Side-chain swaps in a nanobody directed at a cupin domain

The target is a cupin type-2 domain-containing protein from Alphaproteobacteria.

Target sequence: MDVIDHASQDAELWRPGVKTFMRISALTTSHQLCIFEQFCDFGLGAPIHTHAVEEVLEVMEGQAEIHLGGATHIVTANQSVLVPAGIRHGFKNIGTGILKVRATLAAPIFEASYDDGREASRRYNP

Starting nanobody, numbered sequentially along the chain: QVQLVETGGGLVQAGGSLRLSCAASGNSISDYLMGWYRQAPGKQRELVAAITDNGETYYADSVQGRFTISRDNAKNAVYLQMNSLTPEDTAVYFCNAMKWGDDWDANTLAYWGQGTQVTVSS

Structure prediction before any mutation:
């Protein structure tokens, strides 16, 4: 059965105030894509990092400031940012409600390089 | 460290205008996202307007076309021009500054002002 029921997937807490749900990855038998969603409290999101692959970062709900290659943008629901491989980026919730984002990586697992190395740089490895 | 002080609030009749100012001290705001938030009694604080360090702006639907955010980095200040005010705009207005942090604990450094009261009479 190739249908994936997202309702059965548990939240992960990558960092305080940010709930993450793995939607699609090598753990769901993907070979080329990783998709996850994050629910972020005010002022929180993702620290500055890079990926070895391209990412689409979509705002599903709320308002975000997104840092991309030295510039910042305010991104709201029904908008996406295309993040080229190797480009430093991050985002934070600037609204007072929850920020919901969906990230798609052109790899079957999550890989990232963080400036300080504190967070796991690889996730969803089988 | 940034300290933020809001001024320009007060009582105004419906249909009138006010201009809020947010003066920053302690550090330059040139690298900060600046925002105006408001909180009416018994309600959650909400984002009203924001302006990025490179001048891109955002407005809540409820104020679009009536409010204008601007920044003057030379004066280390941010402004909110509020036109066509209605009683629903009555709230305490807060200035906020957010910057991408250099440290390992957070992606954001954030500072709040103490707020200024805006009251719009009918």
């Amino acid at each position: 059965m190739d249908v994936i029921d997202h309702a059965s997937q548990d939240a992960e807490l990558w960092r305080p105030g940010v709930k993450t749900f793995m939607r699609i990855s090598a753990l769901t038998t993907s070979h080329q894509l990783c998709i996850f969603e994050q629910f972020c409290d005010f002022g929180l999101g993702a620290p500055i990092h890079t990926h070895a692959v391209e990412e689409v970062l979509e705002v599903m709900e709320g308002q975000a400031e997104i840092h991309l290659g030295g510039a910042t943008h305010i991104v709201t629901a029904n908008q996406s940012v295309l993040v080229p491989a190797g480009i430093r980026h991050g985002f934070k919730n600037i609204g007072t409600g929850i920020l919901k984002v969906r990230a798609t990586l052109a790899a079957p697992i999550f890989e990232a390089s963080y400036d300080d190395g504190r967070e796991a740089s690889r996730r969803y490895n089988p | 460290q940034v300290q933020l002080v809001e001024t320009g609030g007060g009582l105004v009749q419906a249909g009138g205008s006010l201009r809020l100012s947010c003066a920053a001290s302690g550090n330059s705001i040139s690298d900060y996202l600046m925002g105006w938030y408001r909180q009416a009694p018994g309600k959650q604080r909400e984002l009203v307007a924001a302006i990025t360090d490179n001048g891109e702006t955002y407005y809540a639907d409820s104020v679009q076309g009536r409010f204008t955010i601007s920044r003057d980095n030379a004066k280390n200040a941010v402004y909110l021009q509020m036109n066509s005010l209605t009683p629903e705009d009555t709230a305490v207005y807060f200035c906020n500054a957010m910057k991408w942090g250099d440290d390992w604990d957070a992606n954001t450094l954030a500072y709040w002002g103490q707020g200024t009261q805006v009251t719009v009479s009918s």

All structures and binding effects described here are computed, and none is measured.

1. The first candidate carries Ala110Val, at a CDR3 position with no stable contact to the target. The swap probably brings a large loss in predicted affinity, and the nanobody can no longer be placed reliably. Valine's branched side chain may disturb the loop, although the contacts offer no explanation. The starting design remains the current lead.

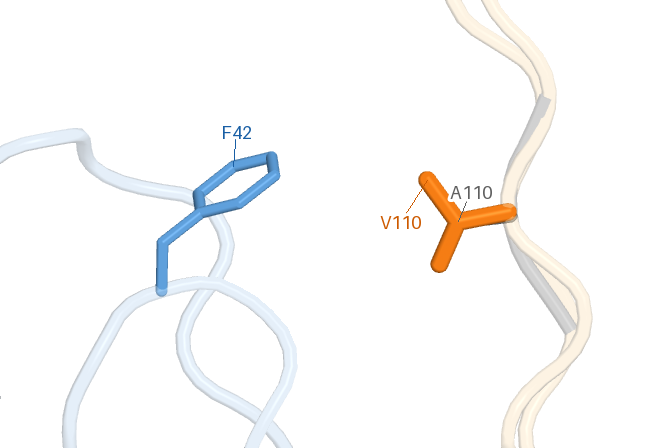
Ala110Val overlaid on the earlier pose near target Phe42, with the old side chain gray, the new one orange and target residues blue. Only one of the repeated predictions is pictured each time, with dashes for its possible hydrogen bonds; the description keeps to bonds found in a majority of the models.

2. Asp105Glu lengthens a CDR3 residue that forms a salt bridge with target Arg118. The swap sharply weakens predicted binding and is dropped. No dependable binding mode emerges. Since the charge is preserved, the extra methylene may be a poor fit for this loop arrangement.

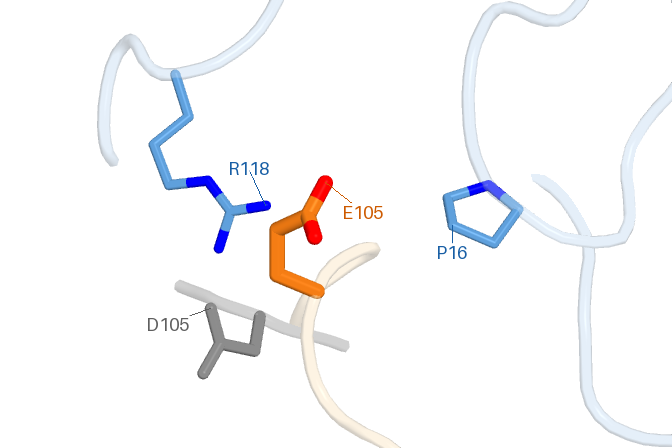
Asp105Glu overlaid on the earlier pose, with target Pro16 and Arg118.

3. Asn107His/Thr108Ile alters neighboring CDR3 residues: Asn107 has no persistent contact, while Thr108 rests against target Lys92. Introduced into the current lead, the pair produces a large predicted loss in binding and is discarded. The modelled placement is uncertain. Replacing small polar side chains may upset the loop, but neither swap can be singled out.

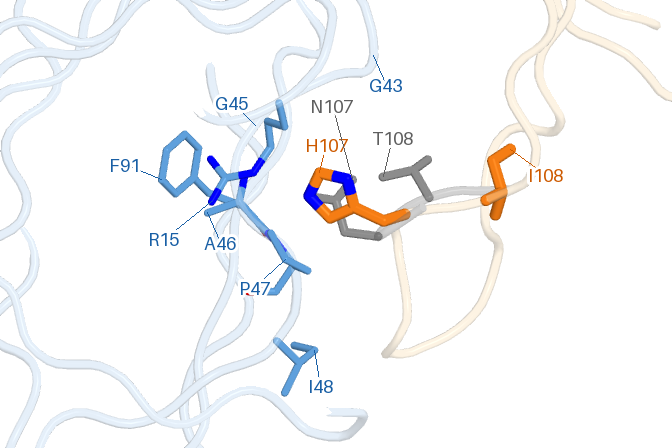
Asn107His/Thr108Ile, with target residues including Arg15, Pro47, Ile48 and Phe91.

4. Glu56Asp/Trp104Phe spans two loops. In CDR2, Glu56 lies against target His73 and hydrogen-bonds to it; in CDR3, Trp104 only grazes target Asp116 and Arg118. With these swaps, the nanobody is expected to bind more strongly, and this candidate becomes the current lead. Asp56 hydrogen-bonds to the backbone of target Ile74, and Phe104 packs against target Pro47 and Tyr114. The shorter acid may suit the strand backbone, and the phenyl ring the nonpolar proline, but their contributions are not separated here.

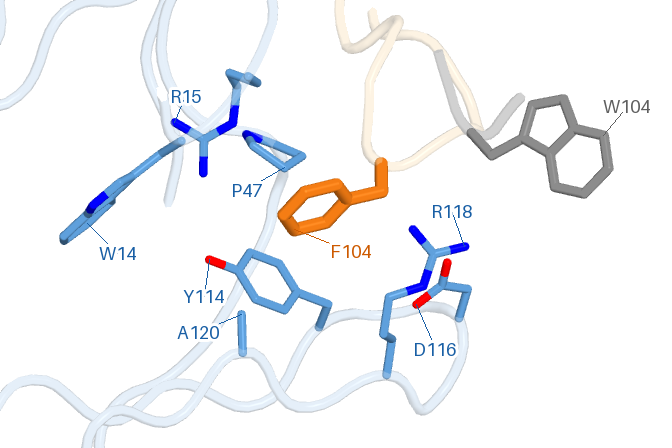
Trp104Phe, with the old binder overlaid on the new pose, near target Pro47, Tyr114, Asp116 and Arg118.

5. Thr52Pro replaces a CDR2 residue that sits against target Thr72 and Ile74. The likely result is a steep fall in computed affinity, so Thr52 stays. The complex has no well-defined arrangement. Proline removes both the hydroxyl and the backbone NH and restricts the chain, which could distort CDR2 where it meets the target strand.

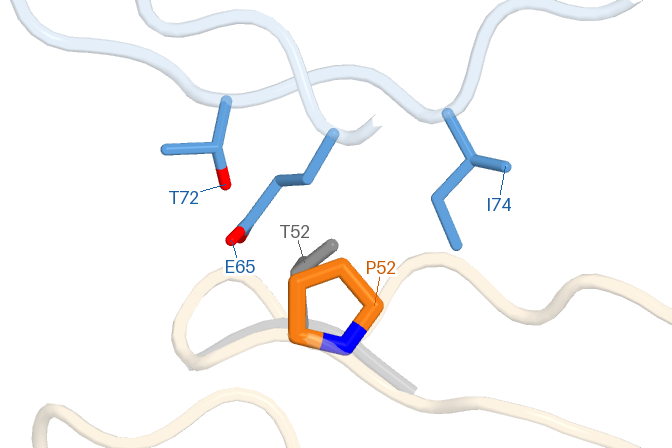
Thr52Pro overlaid on the earlier pose, with target Glu65, Thr72 and Ile74.

6. Ala50Val/Asp53Ser falls within CDR2. Ala50 scarcely reaches target Ile74 and Ile94, while Asp53 hydrogen-bonds to target Thr72 but sits near the like charge of target Glu65. The pair has essentially no effect on predicted binding and is not adopted. Val50 packs against both isoleucines, but binder Leu47 loses contact with target Ile94. Ser53 removes the charge along with the hydrogen bond, so gains and losses may cancel.

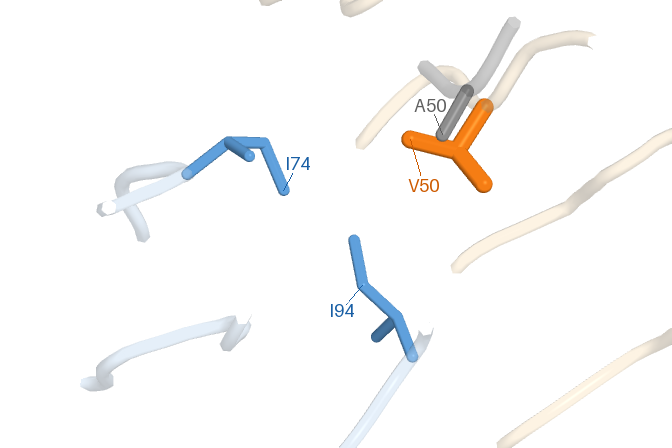
Ala50Val, with target Ile74 and Ile94.

7. Asp105Arg reverses the charge of a residue that, in the current lead, only brushes target Arg15. The swap produces a predicted loss in binding and is set aside. Arg105 finds no lasting partner. Binder Thr52 gains a hydrogen bond to target Thr72, while binder Met98 loses its packing on target Lys92. A positive charge may be unwelcome near target Arg15 and Arg118.

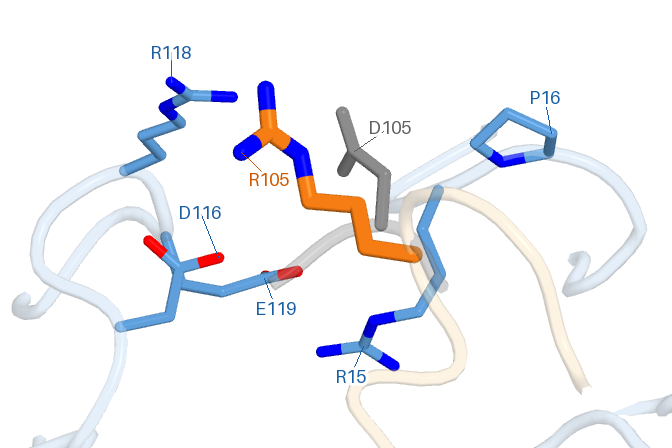
Asp105Arg, with target residues including Arg15, Asp116, Arg118 and Glu119.

8. Asp53Arg reverses the charge of the CDR2 residue that hydrogen-bonds to target Thr72 beside target Glu65. Edited this way, the nanobody is predicted to bind more strongly, and the candidate becomes the current lead. Arg53 makes only glancing contact with target His67, Gly70 and Thr72. Elsewhere, binder Leu33 packs against target Ile74, and the backbone of binder Lys99 hydrogen-bonds to target Lys92. Relief of repulsion from target Glu65 is plausible, but Ser53 also removed the acid, alongside Val50, without a net gain. The positive charge or the altered seating may therefore matter too.

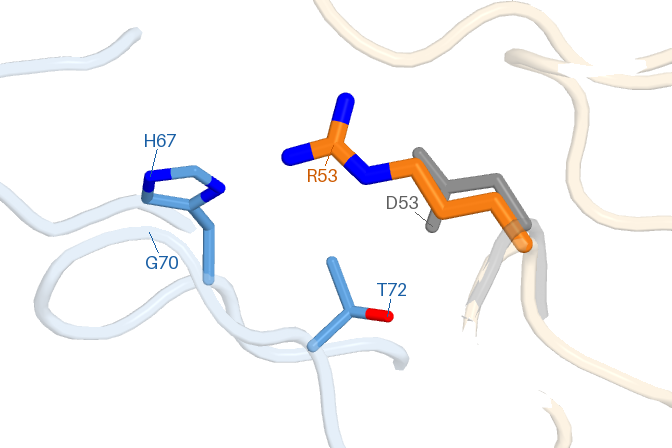
Asp53Arg, with target His67, Gly70 and Thr72.

9. Phe104Trp restores the original residue where phenylalanine now lies against target Pro47, Arg118 and Glu119. There is probably no real difference in predicted affinity, and Phe104 is retained. Trp104 packs against target Pro47, Asp116 and Arg118 and hydrogen-bonds to Asp116. Either ring appears acceptable, which hints that Asp56 contributed more to the gain in candidate 4, although the background has since changed.

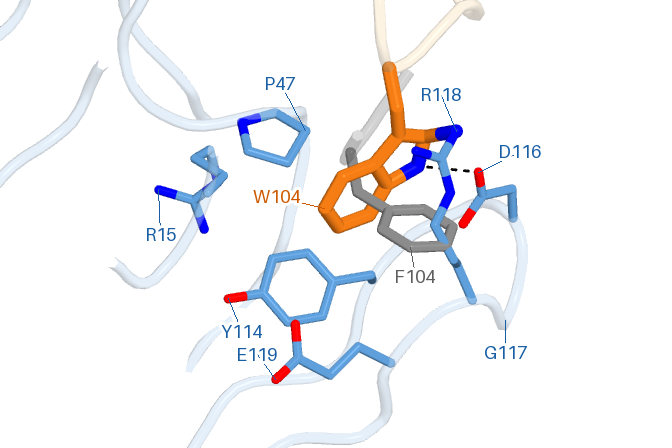
Phe104Trp, with target residues including Pro47, Asp116, Arg118 and Glu119.

10. Asp105Glu is tested again, now with Asp105 lacking any stable target contact. The swap leaves predicted binding about the same and is not carried forward. Glu105 is likewise unengaged. Binder Thr108 gains packing on target Lys92, while binder Lys99 loses its backbone hydrogen bond to that residue. The contrast with candidate 2 suggests that side-chain length matters less once the salt bridge is absent.

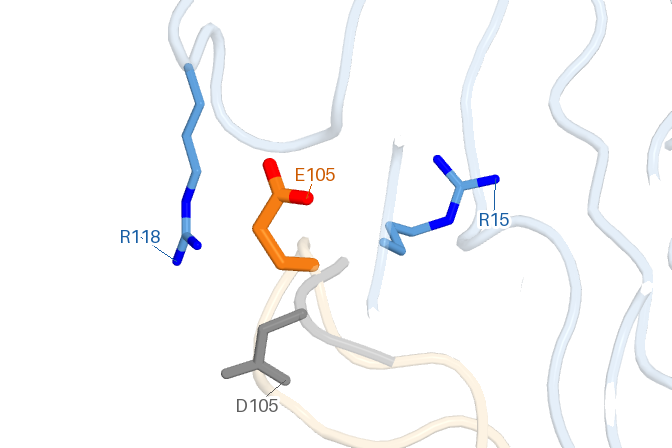
Asp105Glu, with target Arg15 and Arg118.

11. Phe104Met substitutes a flexible chain for the ring that contacts target Pro47, Arg118 and Glu119. In the current lead, it produces no net change in modelled binding, so Phe104 stays. Met104 keeps only the Pro47 contact, and binder Thr52 stops packing against target Thr72. Nonpolar contact with the proline, shared by all three residues in this background, may be all the position needs.

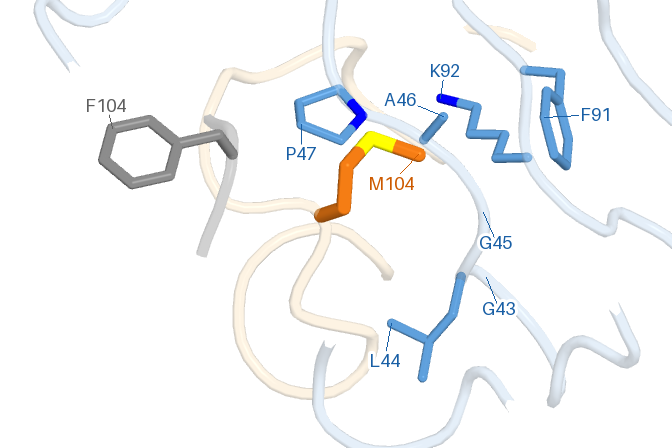
Phe104Met, with the old binder overlaid on the new pose, near target Leu44, Pro47, Phe91 and Lys92.

12. Ala50Ser/Tyr58Lys changes two CDR2 residues. Ala50 lightly touches target Ile74 and Ile94, and Tyr58 lies across target Gln63, Ile74 and Thr76. This candidate is expected to bind far less strongly and is dropped. Its position on the target cannot be assigned with confidence. Both swaps put polar groups beside target Ile74, and one removes a broad aromatic surface; either could be responsible.

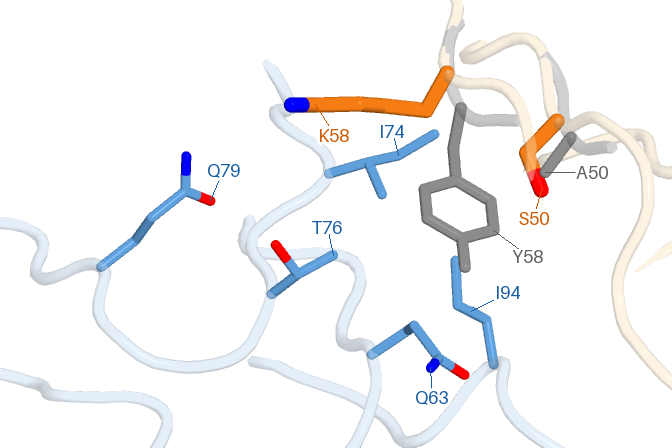
Ala50Ser/Tyr58Lys, with target Gln63, Ile74, Thr76, Gln79 and Ile94.

13. Asp56His replaces the CDR2 acid that hydrogen-bonds to the backbone of target Ile74. A large drop in computed affinity is likely, and Asp56 is kept. His56 preserves that bond and adds packing on target His73 and Ile74. In CDR3, however, Lys99 loses its backbone bond to target Lys92 and Phe104 leaves target Pro47. The bulkier ring may reseat the nanobody, trading distant contacts for local ones.

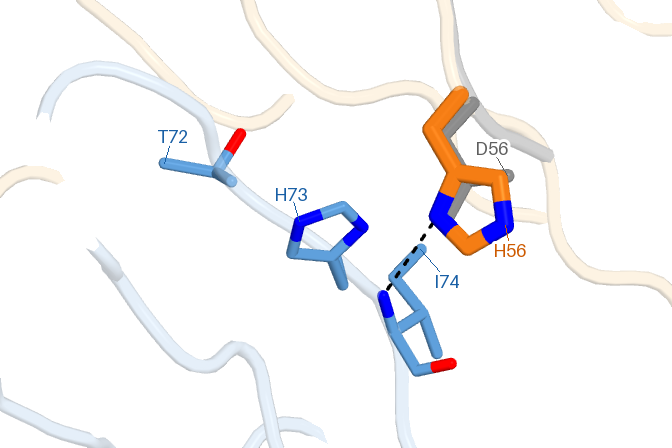
Asp56His, with target Thr72, His73 and Ile74.

14. Leu33Phe/Tyr58Leu changes CDR1 Leu33, which contacts target Glu65, Ile74 and Ile94, and CDR2 Tyr58, which covers target Gln63, Ile74 and Thr76. The pair weakens predicted binding and is not retained. Phe33 loses the Ile74 contact, while Leu58 keeps the tyrosine's partners. A poorly fitting ring at 33 or a smaller surface at 58 could account for the loss.

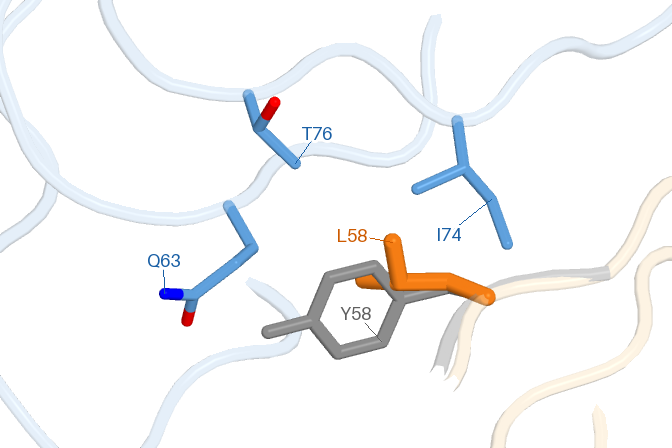
Tyr58Leu, with target Gln63, Ile74 and Thr76.

15. Leu33Val/Ala106Trp shortens the leucine lying against target Glu65, Ile74 and Ile94 and enlarges a CDR3 alanine that just reaches target Leu44. Together they produce a large predicted loss in binding, and the current lead stands. Val33 retains only Glu65, Trp106 packs against target Arg15, Pro47 and Arg118, and the nanobody shifts. Binder Phe104 loses target Pro47, and binder Lys99 loses its bond to target Lys92. Tryptophan may displace Phe104 while valine leaves the isoleucines less covered.

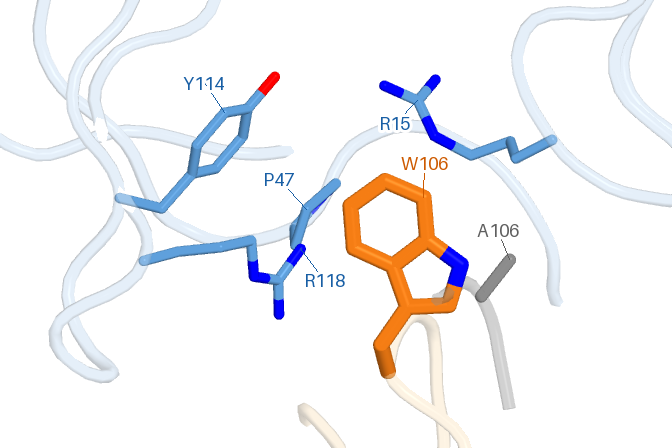
Ala106Trp, with the old binder overlaid on the new pose, near target Arg15, Pro47, Tyr114 and Arg118.

16. Arg53Leu/Trp100Arg replaces Arg53, which skims target His67, Gly70 and Thr72, and CDR3 Trp100, which nestles against target Ile48, His67, Gly90, Phe91 and Lys92. So edited, the nanobody is predicted to bind far less strongly, and the pair is discarded. No credible docked arrangement results. Exchanging the indole for a positive charge on a partly nonpolar surface beside target Lys92 is the likelier cause, though neither swap is tested alone.

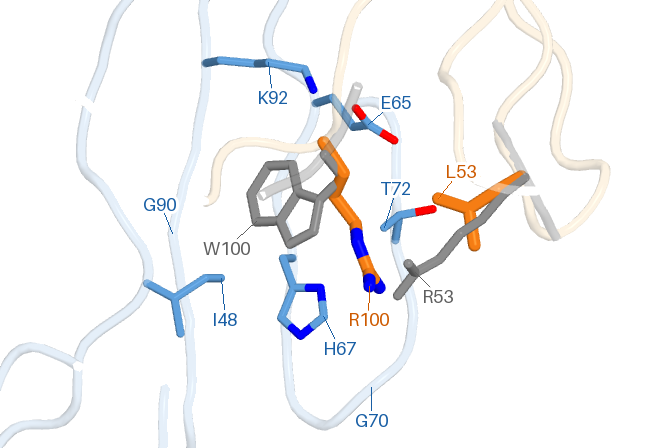
Arg53Leu/Trp100Arg overlaid on the earlier pose, with target residues including Ile48, Glu65, His67 and Lys92.

The best design overall is candidate 8, carrying Asp53Arg/Glu56Asp/Trp104Phe. It is predicted to bind far better than the starting nanobody, and its interface is modelled with confidence.

Final sequence: QVQLVETGGGLVQAGGSLRLSCAASGNSISDYLMGWYRQAPGKQRELVAAITRNGDTYYADSVQGRFTISRDNAKNAVYLQMNSLTPEDTAVYFCNAMKWGDDFDANTLAYWGQGTQVTVSS

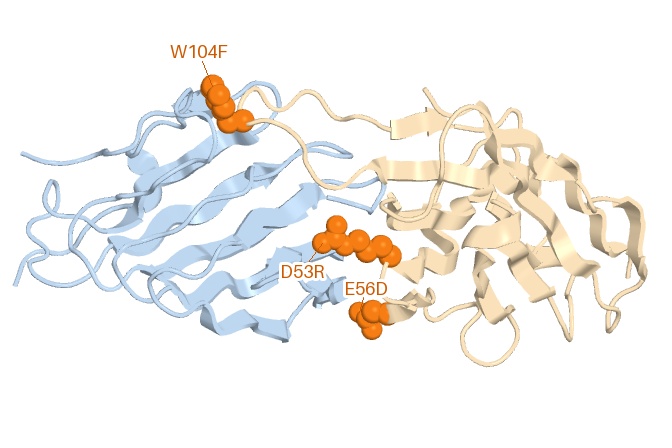
The final complex, with the target pale blue, the binder pale orange and side chains that differ from the start as orange spheres.

The predictions favor a binder that covers the target's exposed nonpolar side chains and hydrogen-bonds to its backbone. Binder Leu33, Leu47 and Tyr58 cover the patch around target Ile74 and Ile94, Trp100 lies against target Ile48 and Phe91, and Tyr37, Met98 and Trp112 meet target Phe42. Binder Tyr37, Asn54 and Asp56 bond to the backbone of target Ile94, Thr72 and Ile74, respectively, while the backbones of binder Arg45 and Lys99 bond to target Thr96 and Lys92. Several of these binder positions are never varied, so their importance is inferred from contacts alone.

Among the tested positions, the predictions favor threonine at 52, arginine over aspartate at 53 near target Glu65, a short acid at 56, and a sizeable nonpolar residue at 104 against target Pro47. They disfavor proline at 52, histidine at 56, arginine at 105 and valine at 110. Paired swaps also argue, less directly, against replacing Leu33, Tyr58 or Trp100 and against adding bulk at 106 to 108. New local contacts appear to be of little value when they unseat the rest of the interface.